Student: The site includes a loop proline beside a stretch of beta strands. It belongs to a chalcone isomerase domain-containing protein from Vibrio.

Target: MSWFVFDIYDSKLVTPNGEFEVNADVTPHPLALEIRYLRDISREDLLSATEEQWQKMGITAKKPWRDSLELIFPNIKKGDKLTYITDGEKGRLLFIRHDSDKAEVAGDVADQELNDAFLAIWLSPKTQYPSLRAKLIGWNQ

Starting nanobody: QVQLQESGGGLVQAGGSLRLSCAASGSPVSDYMTTWYRQAPGKQREWVATMYESDVSLYASSVEGRFTLSRDNAKNTVYLQMNSLKPEDTAVYYCNLATSSSSYWGQGTQVTVSS

Computed backbone of the complex, before any changes:
Amino acid sequence: MSWFVFDIYDSKLVTPNGEFEVNADVTPHPLALEIRYLRDISREDLLSATEEQWQKMGITAKKPWRDSLELIFPNIKKGDKLTYITDGEKGRLLFIRHDSDKAEVAGDVADQELNDAFLAIWLSPKTQYPSLRAKLIGWNQ
Amino acid sequence: QVQLQESGGGLVQAGGSLRLSCAASGSPVSDYMTTWYRQAPGKQREWVATMYESDVSLYASSVEGRFTLSRDNAKNTVYLQMNSLKPEDTAVYYCNLATSSSSYWGQGTQVTVSS
């Protein structure tokens, strides 16, 4: 879905060494991926877009993955921010409403395969958004 | 420019506690993602815990439930409270402060847990 790319223009990637290792898996070290949305997006649309990107990348979604994301994805209003923090094996999704400065924990991803598959959308060499990936990992300064 | 000073390491008996400090100067710690790593002799550096800017934390499974991150903005310091210490926790502990464009490291503080 084209809105997925345009809705995250203000994204940034934070890593402990200030760089992203391109020769490791998609989550080779702790990172935080911040996504600020530029329009309203329903939880169902977030979930459908995620599954669509997996299909385009050749990632076979598993039933528990959908159930897990369905429990933690929020309905998005314009300006809301999602932040995903990961150690490379598991992750935690934070939600910050556009009219608030308080982060809420939306939920946890305990499954390493799901953690990798979720982040692959932005960080895999197979991403459908190679220009966004290049920006996030610092190739385009 | 940000400078970091770790402290609070030392020798402790198994089952004991230590509190590590990462004191910063030059910029507020609240502007950074704070990460603790540790490295034992002859081993690769191991991630321990991360606190994001919003005070939400994530812990390695080997330390979860025993270690706790906290921040004191008045002292510009991040703490790692380490309880129920085990000999396997013996390492040099390093603090890192990072944004999307910068990364700063301390010199490390030694923690030794005797059996």
């Amino acid at each position: 879905m084209s809105w997925f790319v345009f809705d995250i223009y203000d994204s940034k990637l934070v890593t402990p060494n200030g760089e992203f290792e391109v020769n490791a898996d998609v989550t080779p070290h702790p990172l935080a991926l911040e996504i600020r949305y530029l329009r309203d997006i329903s939880r169902e649309d977030l979930l459908s877009a995620t599954e669509e990107q997996w299909q385009k990348m050749g990632i076979t979604a598993k039933k528990p993955w959908r159930d897990s994301l369905e429990l933690i994805f929020p309905n998005i209003k314009k300006g809301d921010k999602l932040t995903y923090i990961t150690d490379g094996e598991k992750g935690r999704l934070l939600f910050i409403r556009h009219d608030s400065d308080k982060a809420e924990v939306a939920g946890d991803v305990a499954d390493q395969e799901l953690n990798d598959a979720f982040l692959a959308i932005w960080l895999s060499p197979k991403t459908q958004y190679p220009s966004l990936r290049a920006k996030l990992i610092g190739w385009n300064q | 420019q940000v400078q970091l000073q770790e402290s609070g390491g030392g020798l402790v008996q198994a089952g004991g506690s230590l509190r590590l400090s990462c004191a910063a100067s030059g910029s507020p710690v609240s502007d950074y993602m704070t990460t603790w790593y540790r490295q034992a002799p002859g081993k690769q550096r191991e991630w321990v815990a991360t606190m994001y800017e919003s005070d939400v934390s994530l812990y390695a499974s080997s330390v979860e439930g025993r270690f706790t991150l906290s921040r004191d903005n008045a002292k510009n310091t991040v703490y790692l409270q380490m309880n129920s210490l085990k000999p396997e926790d013996t390492a040099v502990y390093y603090c890192n402060l990072a944004t999307s464009s910068s990364s700063y490291w301390g010199q490390g503080t030694q923690v030794t847990v005797s059996s």

How do they meet?

Tutor: All structures and binding effects here come from computation, not measurement. Numbering is sequential along each chain, not by antibody convention. That proline, target Pro16, is surrounded by binder Met33, Tyr37, Asn96 and Ala98. The binder's CDR2 lies across the strands, where Tyr52 and Leu58 meet target Ile85.

Student: Each trial is compared with the parent, the best design so far. What happens to binding with p.Ser101Trp?

Tutor: It likely goes down. This CDR3 serine has no stable target partner, and the tryptophan variant cannot be placed reliably, so contacts do not explain the loss.

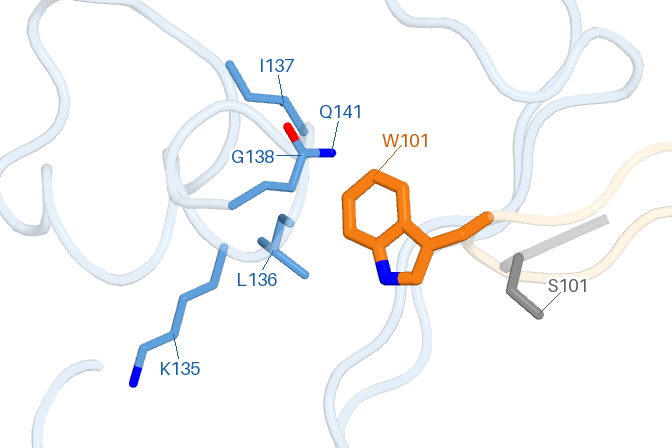
Close-up of p.Ser101Trp with target Lys135, Leu136 and Ile137, showing the old side chain in gray, the new in orange and target residues in blue. In every panel, a dashed line is a polar contact in that particular model; some don't hold up in repeat predictions, and the text doesn't count them.

Student: Is p.Thr35Pro + p.Ser57Gly + p.Asn96Arg bad news for binding?

Tutor: Yes, very bad news, as predicted. In the parent, Thr35 grazes target Pro16, Asn96 hydrogen-bonds to that proline's backbone, and Ser57 makes a backbone hydrogen bond to target Arg92. The variant's placement is uncertain. Proline and glycine could unsettle the binder's backbone, or arginine could crowd the target loop.

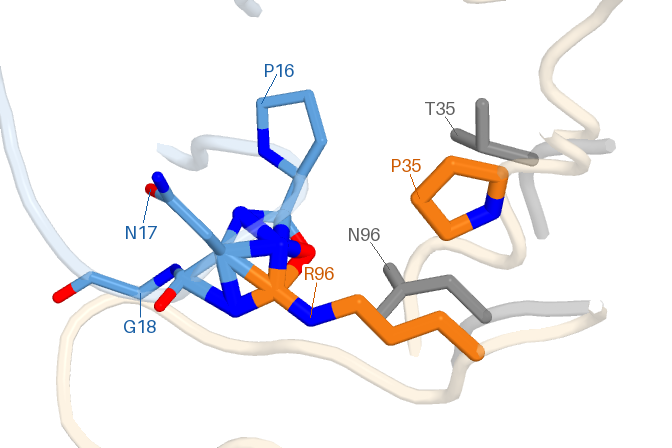
The edits p.Asn96Arg + p.Thr35Pro with target Pro16, Asn17 and Gly18.

Student: What is the net effect of p.Leu58Tyr + p.Ser100Thr?

Tutor: A large predicted loss. Binder Leu58 rests against target Ile85, Thr86 and Asp87, and binder Ser100 against target Lys12. An aromatic ring may not fit the leucine's space, but no dependable complex emerges, and either edit could be responsible.

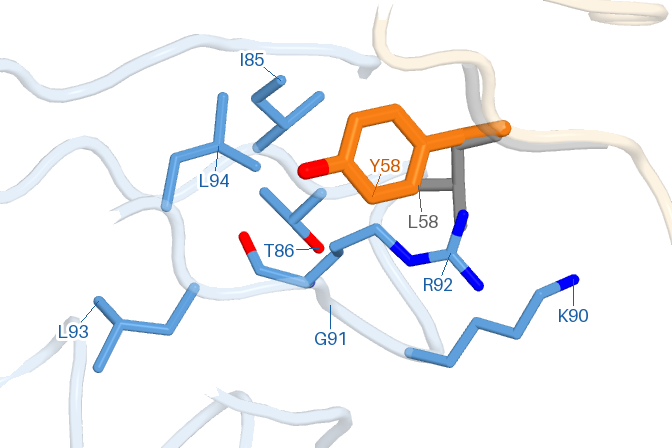
The edit p.Leu58Tyr, overlaid on the parent's pose, with target Ile85, Thr86 and Arg92.

Student: Does p.Ser54Val + p.Asn96Leu weaken binding?

Tutor: Yes, it is expected to. Binder Ser54 only brushes target Leu94 and Ala103. The new contacts are unclear, but leucine's side chain cannot replace asparagine's hydrogen bond to target Pro16, which may contribute.

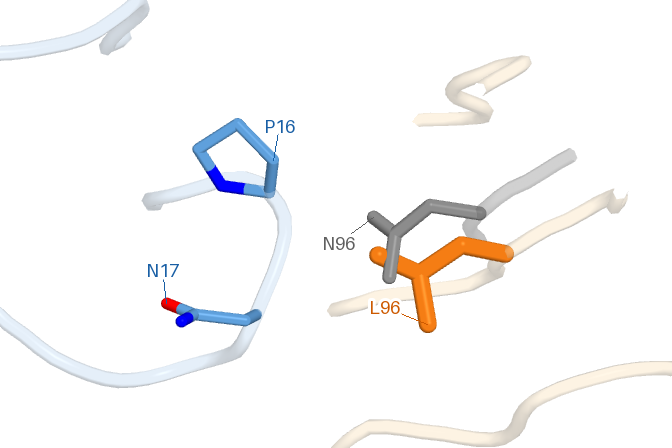
The edit p.Asn96Leu with target Pro16 and Asn17.

Student: Does p.Tyr59Met + p.Asn96Tyr + p.Ser100Gly improve binding?

Tutor: No, predicted binding is far worse, with no trustworthy arrangement. The parent's Tyr59 skims target Lys90, its Asn96 holds target Pro16, and its Ser100 meets target Lys12. A bulky ring beside the proline or a looser CDR3 could each hurt.

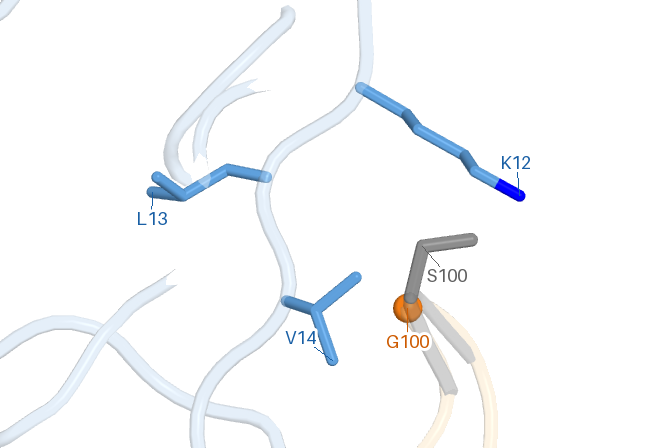
The edit p.Ser100Gly, overlaid on the parent's pose, with target Lys12, Leu13 and Val14.

Student: What happens to binding with p.Thr99Asp?

Tutor: It likely goes down. Thr99 in CDR3 lightly touches target Val14 and Thr15. A charge may be unwelcome beside the nonpolar valine, though where the aspartate sits is uncertain.

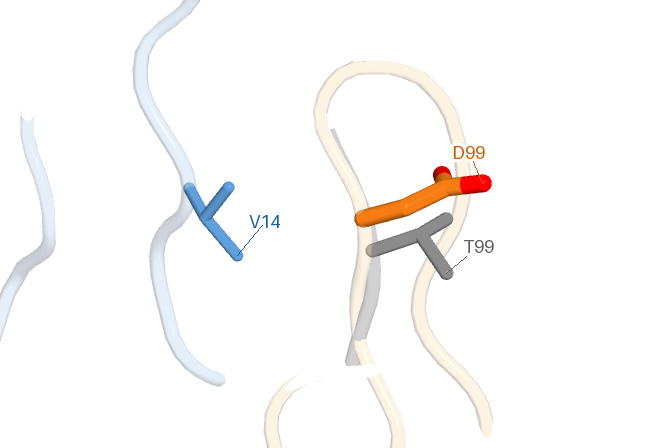
The edit p.Thr99Asp with target Val14.

Student: Is p.Thr99Ile bad news?

Tutor: Yes, modelled binding falls, and nothing definite replaces those light contacts. Since both charged and hydrophobic replacements lose, threonine's small, neutral, polar side chain may suit this loop.

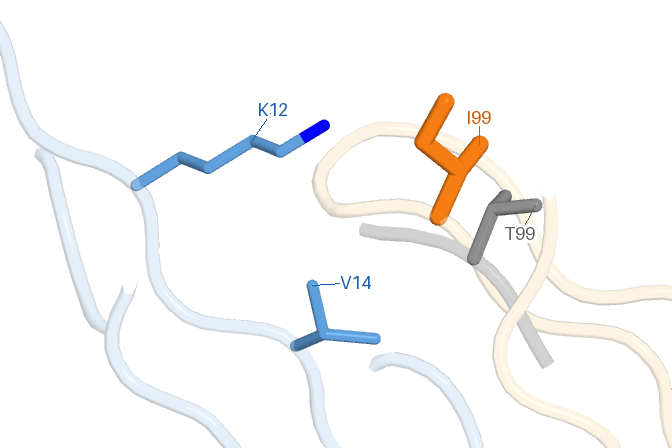
The edit p.Thr99Ile with target Lys12 and Val14.

Student: What is the net effect of p.Tyr52Asp + p.Ser57Tyr + p.Ser100Phe?

Tutor: A large computed loss. Binder Tyr52 covers target Ala32, Glu34, Thr83 and Ile85 and hydrogen-bonds to the glutamate. Aspartate would remove the ring and bring like charges together. That is only a plausible cause, since the serine replacements add bulk and the variant has no clear placement.

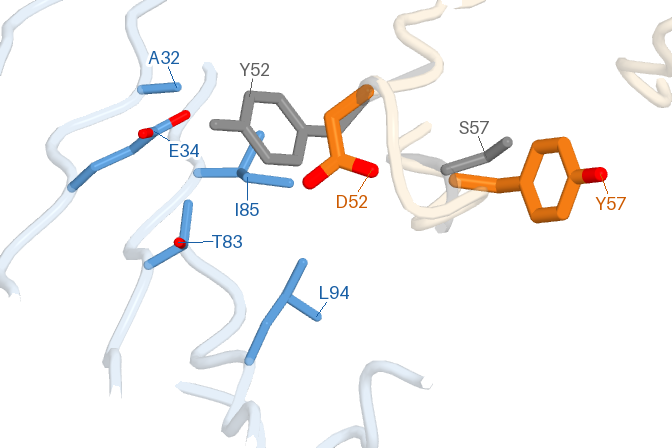
The edits p.Tyr52Asp + p.Ser57Tyr, overlaid on the parent's pose, with target Ala32, Glu34, Thr83 and Ile85.

Student: Does p.Ala98Arg weaken binding?

Tutor: Yes, sharply in the prediction. Binder Ala98 sits against target Pro16, and the variant finds no convincing fit. A space suited to a methyl group probably cannot take a long, charged side chain.

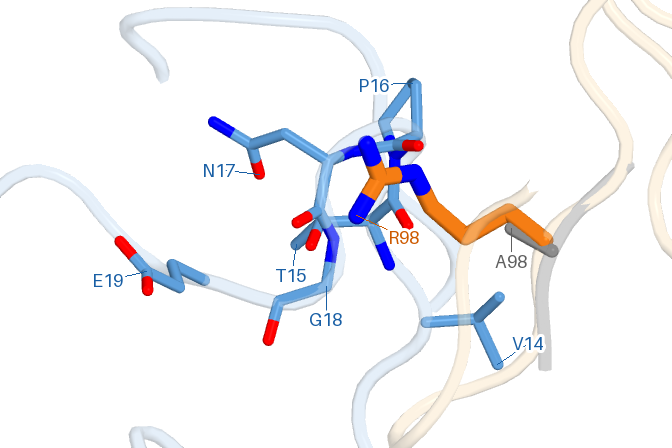
The edit p.Ala98Arg, overlaid on the parent's pose, with target Val14 through Glu19.

Student: Does p.Ser54Ile improve binding?

Tutor: No, it likely makes binding worse. The serine lies at the edge of target Leu94 and Ala103, yet a hydrophobic replacement yields no reliable complex. Isoleucine's branching near the backbone may be awkward in CDR2.

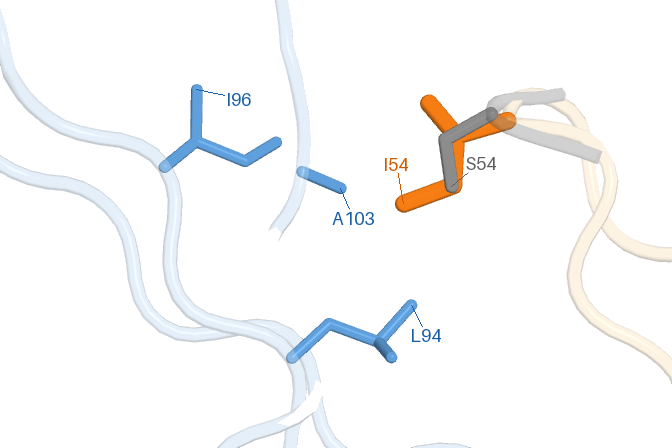
The edit p.Ser54Ile with target Leu94, Ile96 and Ala103.

Student: What happens to binding with p.Ser54Arg?

Tutor: It likely goes up, and this becomes the parent. Arginine leans on target Ala103 and hydrogen-bonds to the backbone of target Asp101, despite the like charge of target Lys81 nearby. Binder Glu53 gains a salt bridge to that lysine and packing against target Thr83 and Leu94, while binder Met33 and Ser100 lose some packing. Arginine seems to offer reach and a polar tip that valine and isoleucine lack.

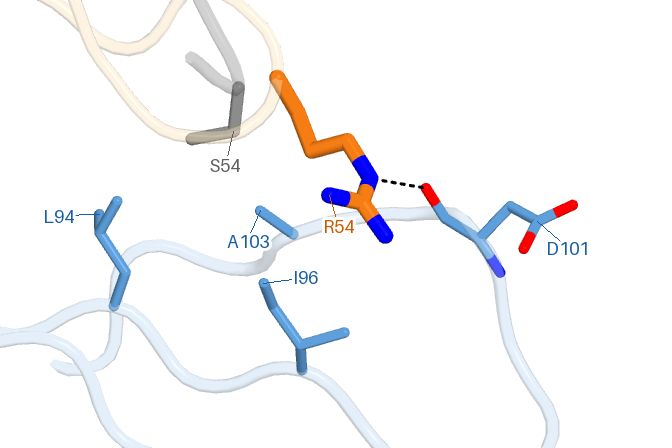
The edit p.Ser54Arg with target Leu94, Ile96, Asp101 and Ala103.

Student: Is p.Val56Leu + p.Ser100Asn bad news?

Tutor: No, the prediction is good news, and both edits carry forward. Where binder Val56 meets only target Leu94, the longer leucine also reaches target Ile85 and Arg92. Binder Asn100 settles against target Lys12, which the parent's serine merely grazes. Fuller packing at either position could explain the gain.

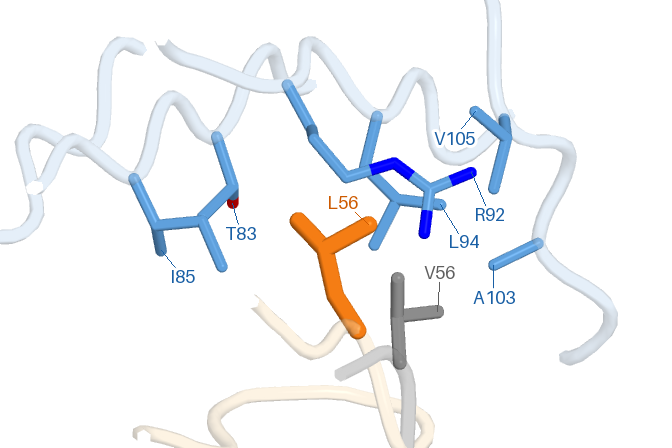
The edit p.Val56Leu with target Ile85, Arg92 and Leu94.

Student: What is the net effect of p.Thr50Val + p.Tyr52Ser + p.Asn100His?

Tutor: A large predicted loss. Binder Val50 gains packing against target Pro30 and Ile85, but serine gives up the tyrosine's broad coverage and its hydrogen bond to target Glu34. Histidine slips off target Lys12, and binder Glu53 moves its salt bridge there from target Lys81. Losing the ring is the likeliest cause, though it is not isolated.

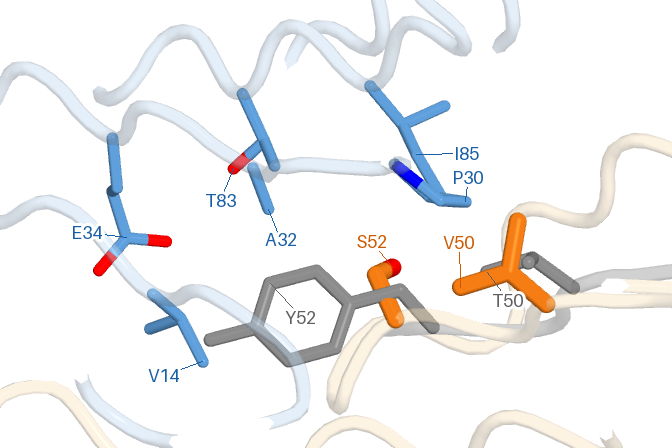
The edits p.Tyr52Ser + p.Thr50Val with target Pro30, Glu34 and Ile85.

Student: Does p.Thr50Leu + p.Ser102Arg + p.Ser103Ala weaken binding?

Tutor: No, it strengthens modelled binding, and all three edits join the parent. Binder Thr50 hardly reaches target Pro30, whereas leucine lies against both it and target Ile85. In CDR3, Arg102 brushes target Gly18 where serine has no steady partner, and Ala103 stays against target Asn17 but loses the hydrogen bond to target Pro16. The added nonpolar contact may outweigh that loss, although the credit cannot be divided.

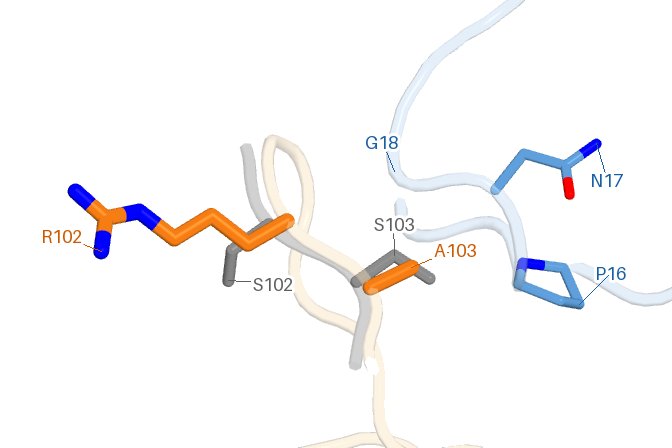
The edits p.Ser103Ala + p.Ser102Arg with target Pro16, Asn17 and Gly18.

Student: Does p.Leu56Ile + p.Leu58Ile + p.Asn96Gln improve binding?

Tutor: No, computed binding is far worse. Binder position 56 loses target Ile85, position 58 loses target Thr86, Asp87 and Lys90, and the glutamine lets go of target Pro16. Each edit preserves chemical character, so branching and length appear to matter.

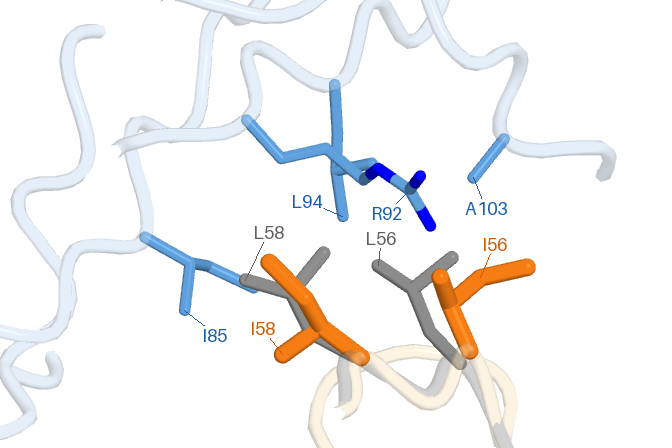
The edits p.Leu58Ile + p.Leu56Ile, with the parent overlaid on the new pose, beside target Ile85, Arg92 and Leu94.

Student: What happens to binding with p.Leu50Tyr?

Tutor: It likely drops steeply. Leucine fits against target Pro30 and Ile85, while the tyrosine variant cannot be positioned with confidence. The rigid ring is probably too large for that space.

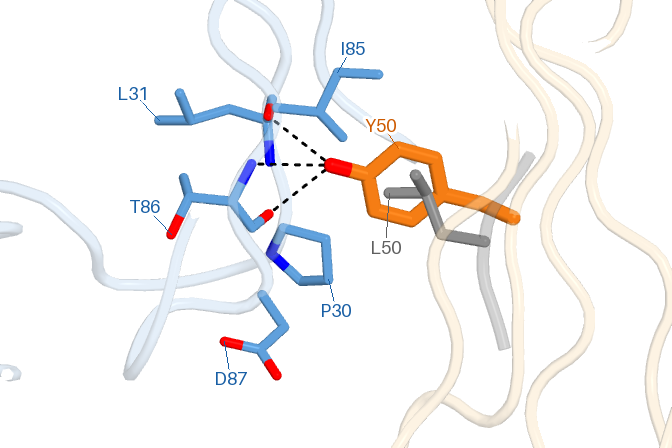
The edit p.Leu50Tyr with target Pro30, Ile85 and Asp87.

Student: Is p.Met33Trp + p.Thr35Trp bad news?

Tutor: Yes, a large loss is predicted. In CDR1, position 33 keeps target Val14 but trades Thr15 and Pro16 for Ala32 and Thr83. Position 35 goes from glancing contact to packing against target Pro16, Pro30 and Leu31. However, binder Leu50 loses target Pro30, and binder Tyr52 loses packing with target Ala32 and Glu34. The tryptophans seem to displace useful neighbors.

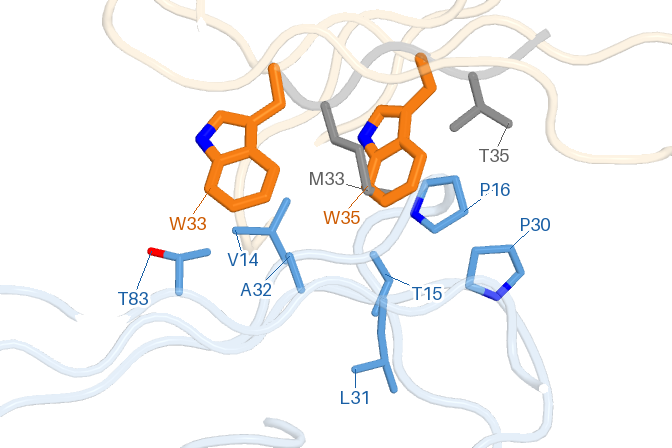
The edits p.Met33Trp + p.Thr35Trp with target Val14, Pro16, Pro30 and Ala32.

Student: Which design is best overall?

Tutor: The one carrying p.Thr50Leu + p.Ser54Arg + p.Val56Leu + p.Ser100Asn + p.Ser102Arg + p.Ser103Ala. Its predicted binding is far better than the start's, with moderate confidence in the interface.

Final sequence: QVQLQESGGGLVQAGGSLRLSCAASGSPVSDYMTTWYRQAPGKQREWVALMYERDLSLYASSVEGRFTLSRDNAKNTVYLQMNSLKPEDTAVYYCNLATNSRAYWGQGTQVTVSS

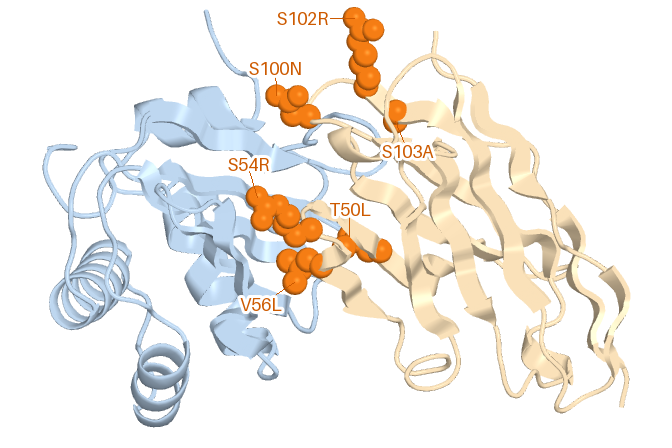
The final complex, with the target pale blue, the binder pale orange and side chains that differ from the start as orange spheres.

Student: What does this target want from a binder?

Tutor: The predictions favor a CDR2 that covers the nonpolar patch around target Pro30, Ile85 and Leu94. That means leucines at binder positions 50, 56 and 58, with Tyr52 supplying a ring and a hydrogen bond to target Glu34. At the rim they favor complementary charges: in the final model, binder Glu53 pairs with target Lys81, and binder Arg54 with target Asp101.

Around target Pro16, they favor keeping the binder's flexible Met33, small Ala98 and hydrogen-bonding Asn96. They disfavor tyrosine at binder position 50, isoleucine at 54, arginine at 98, aspartate or isoleucine at 99, tryptophan at 101, and paired tryptophans at 33 and 35. Every variant replacing binder Tyr52, Leu58 or Asn96 is also predicted to bind worse, though always alongside other edits.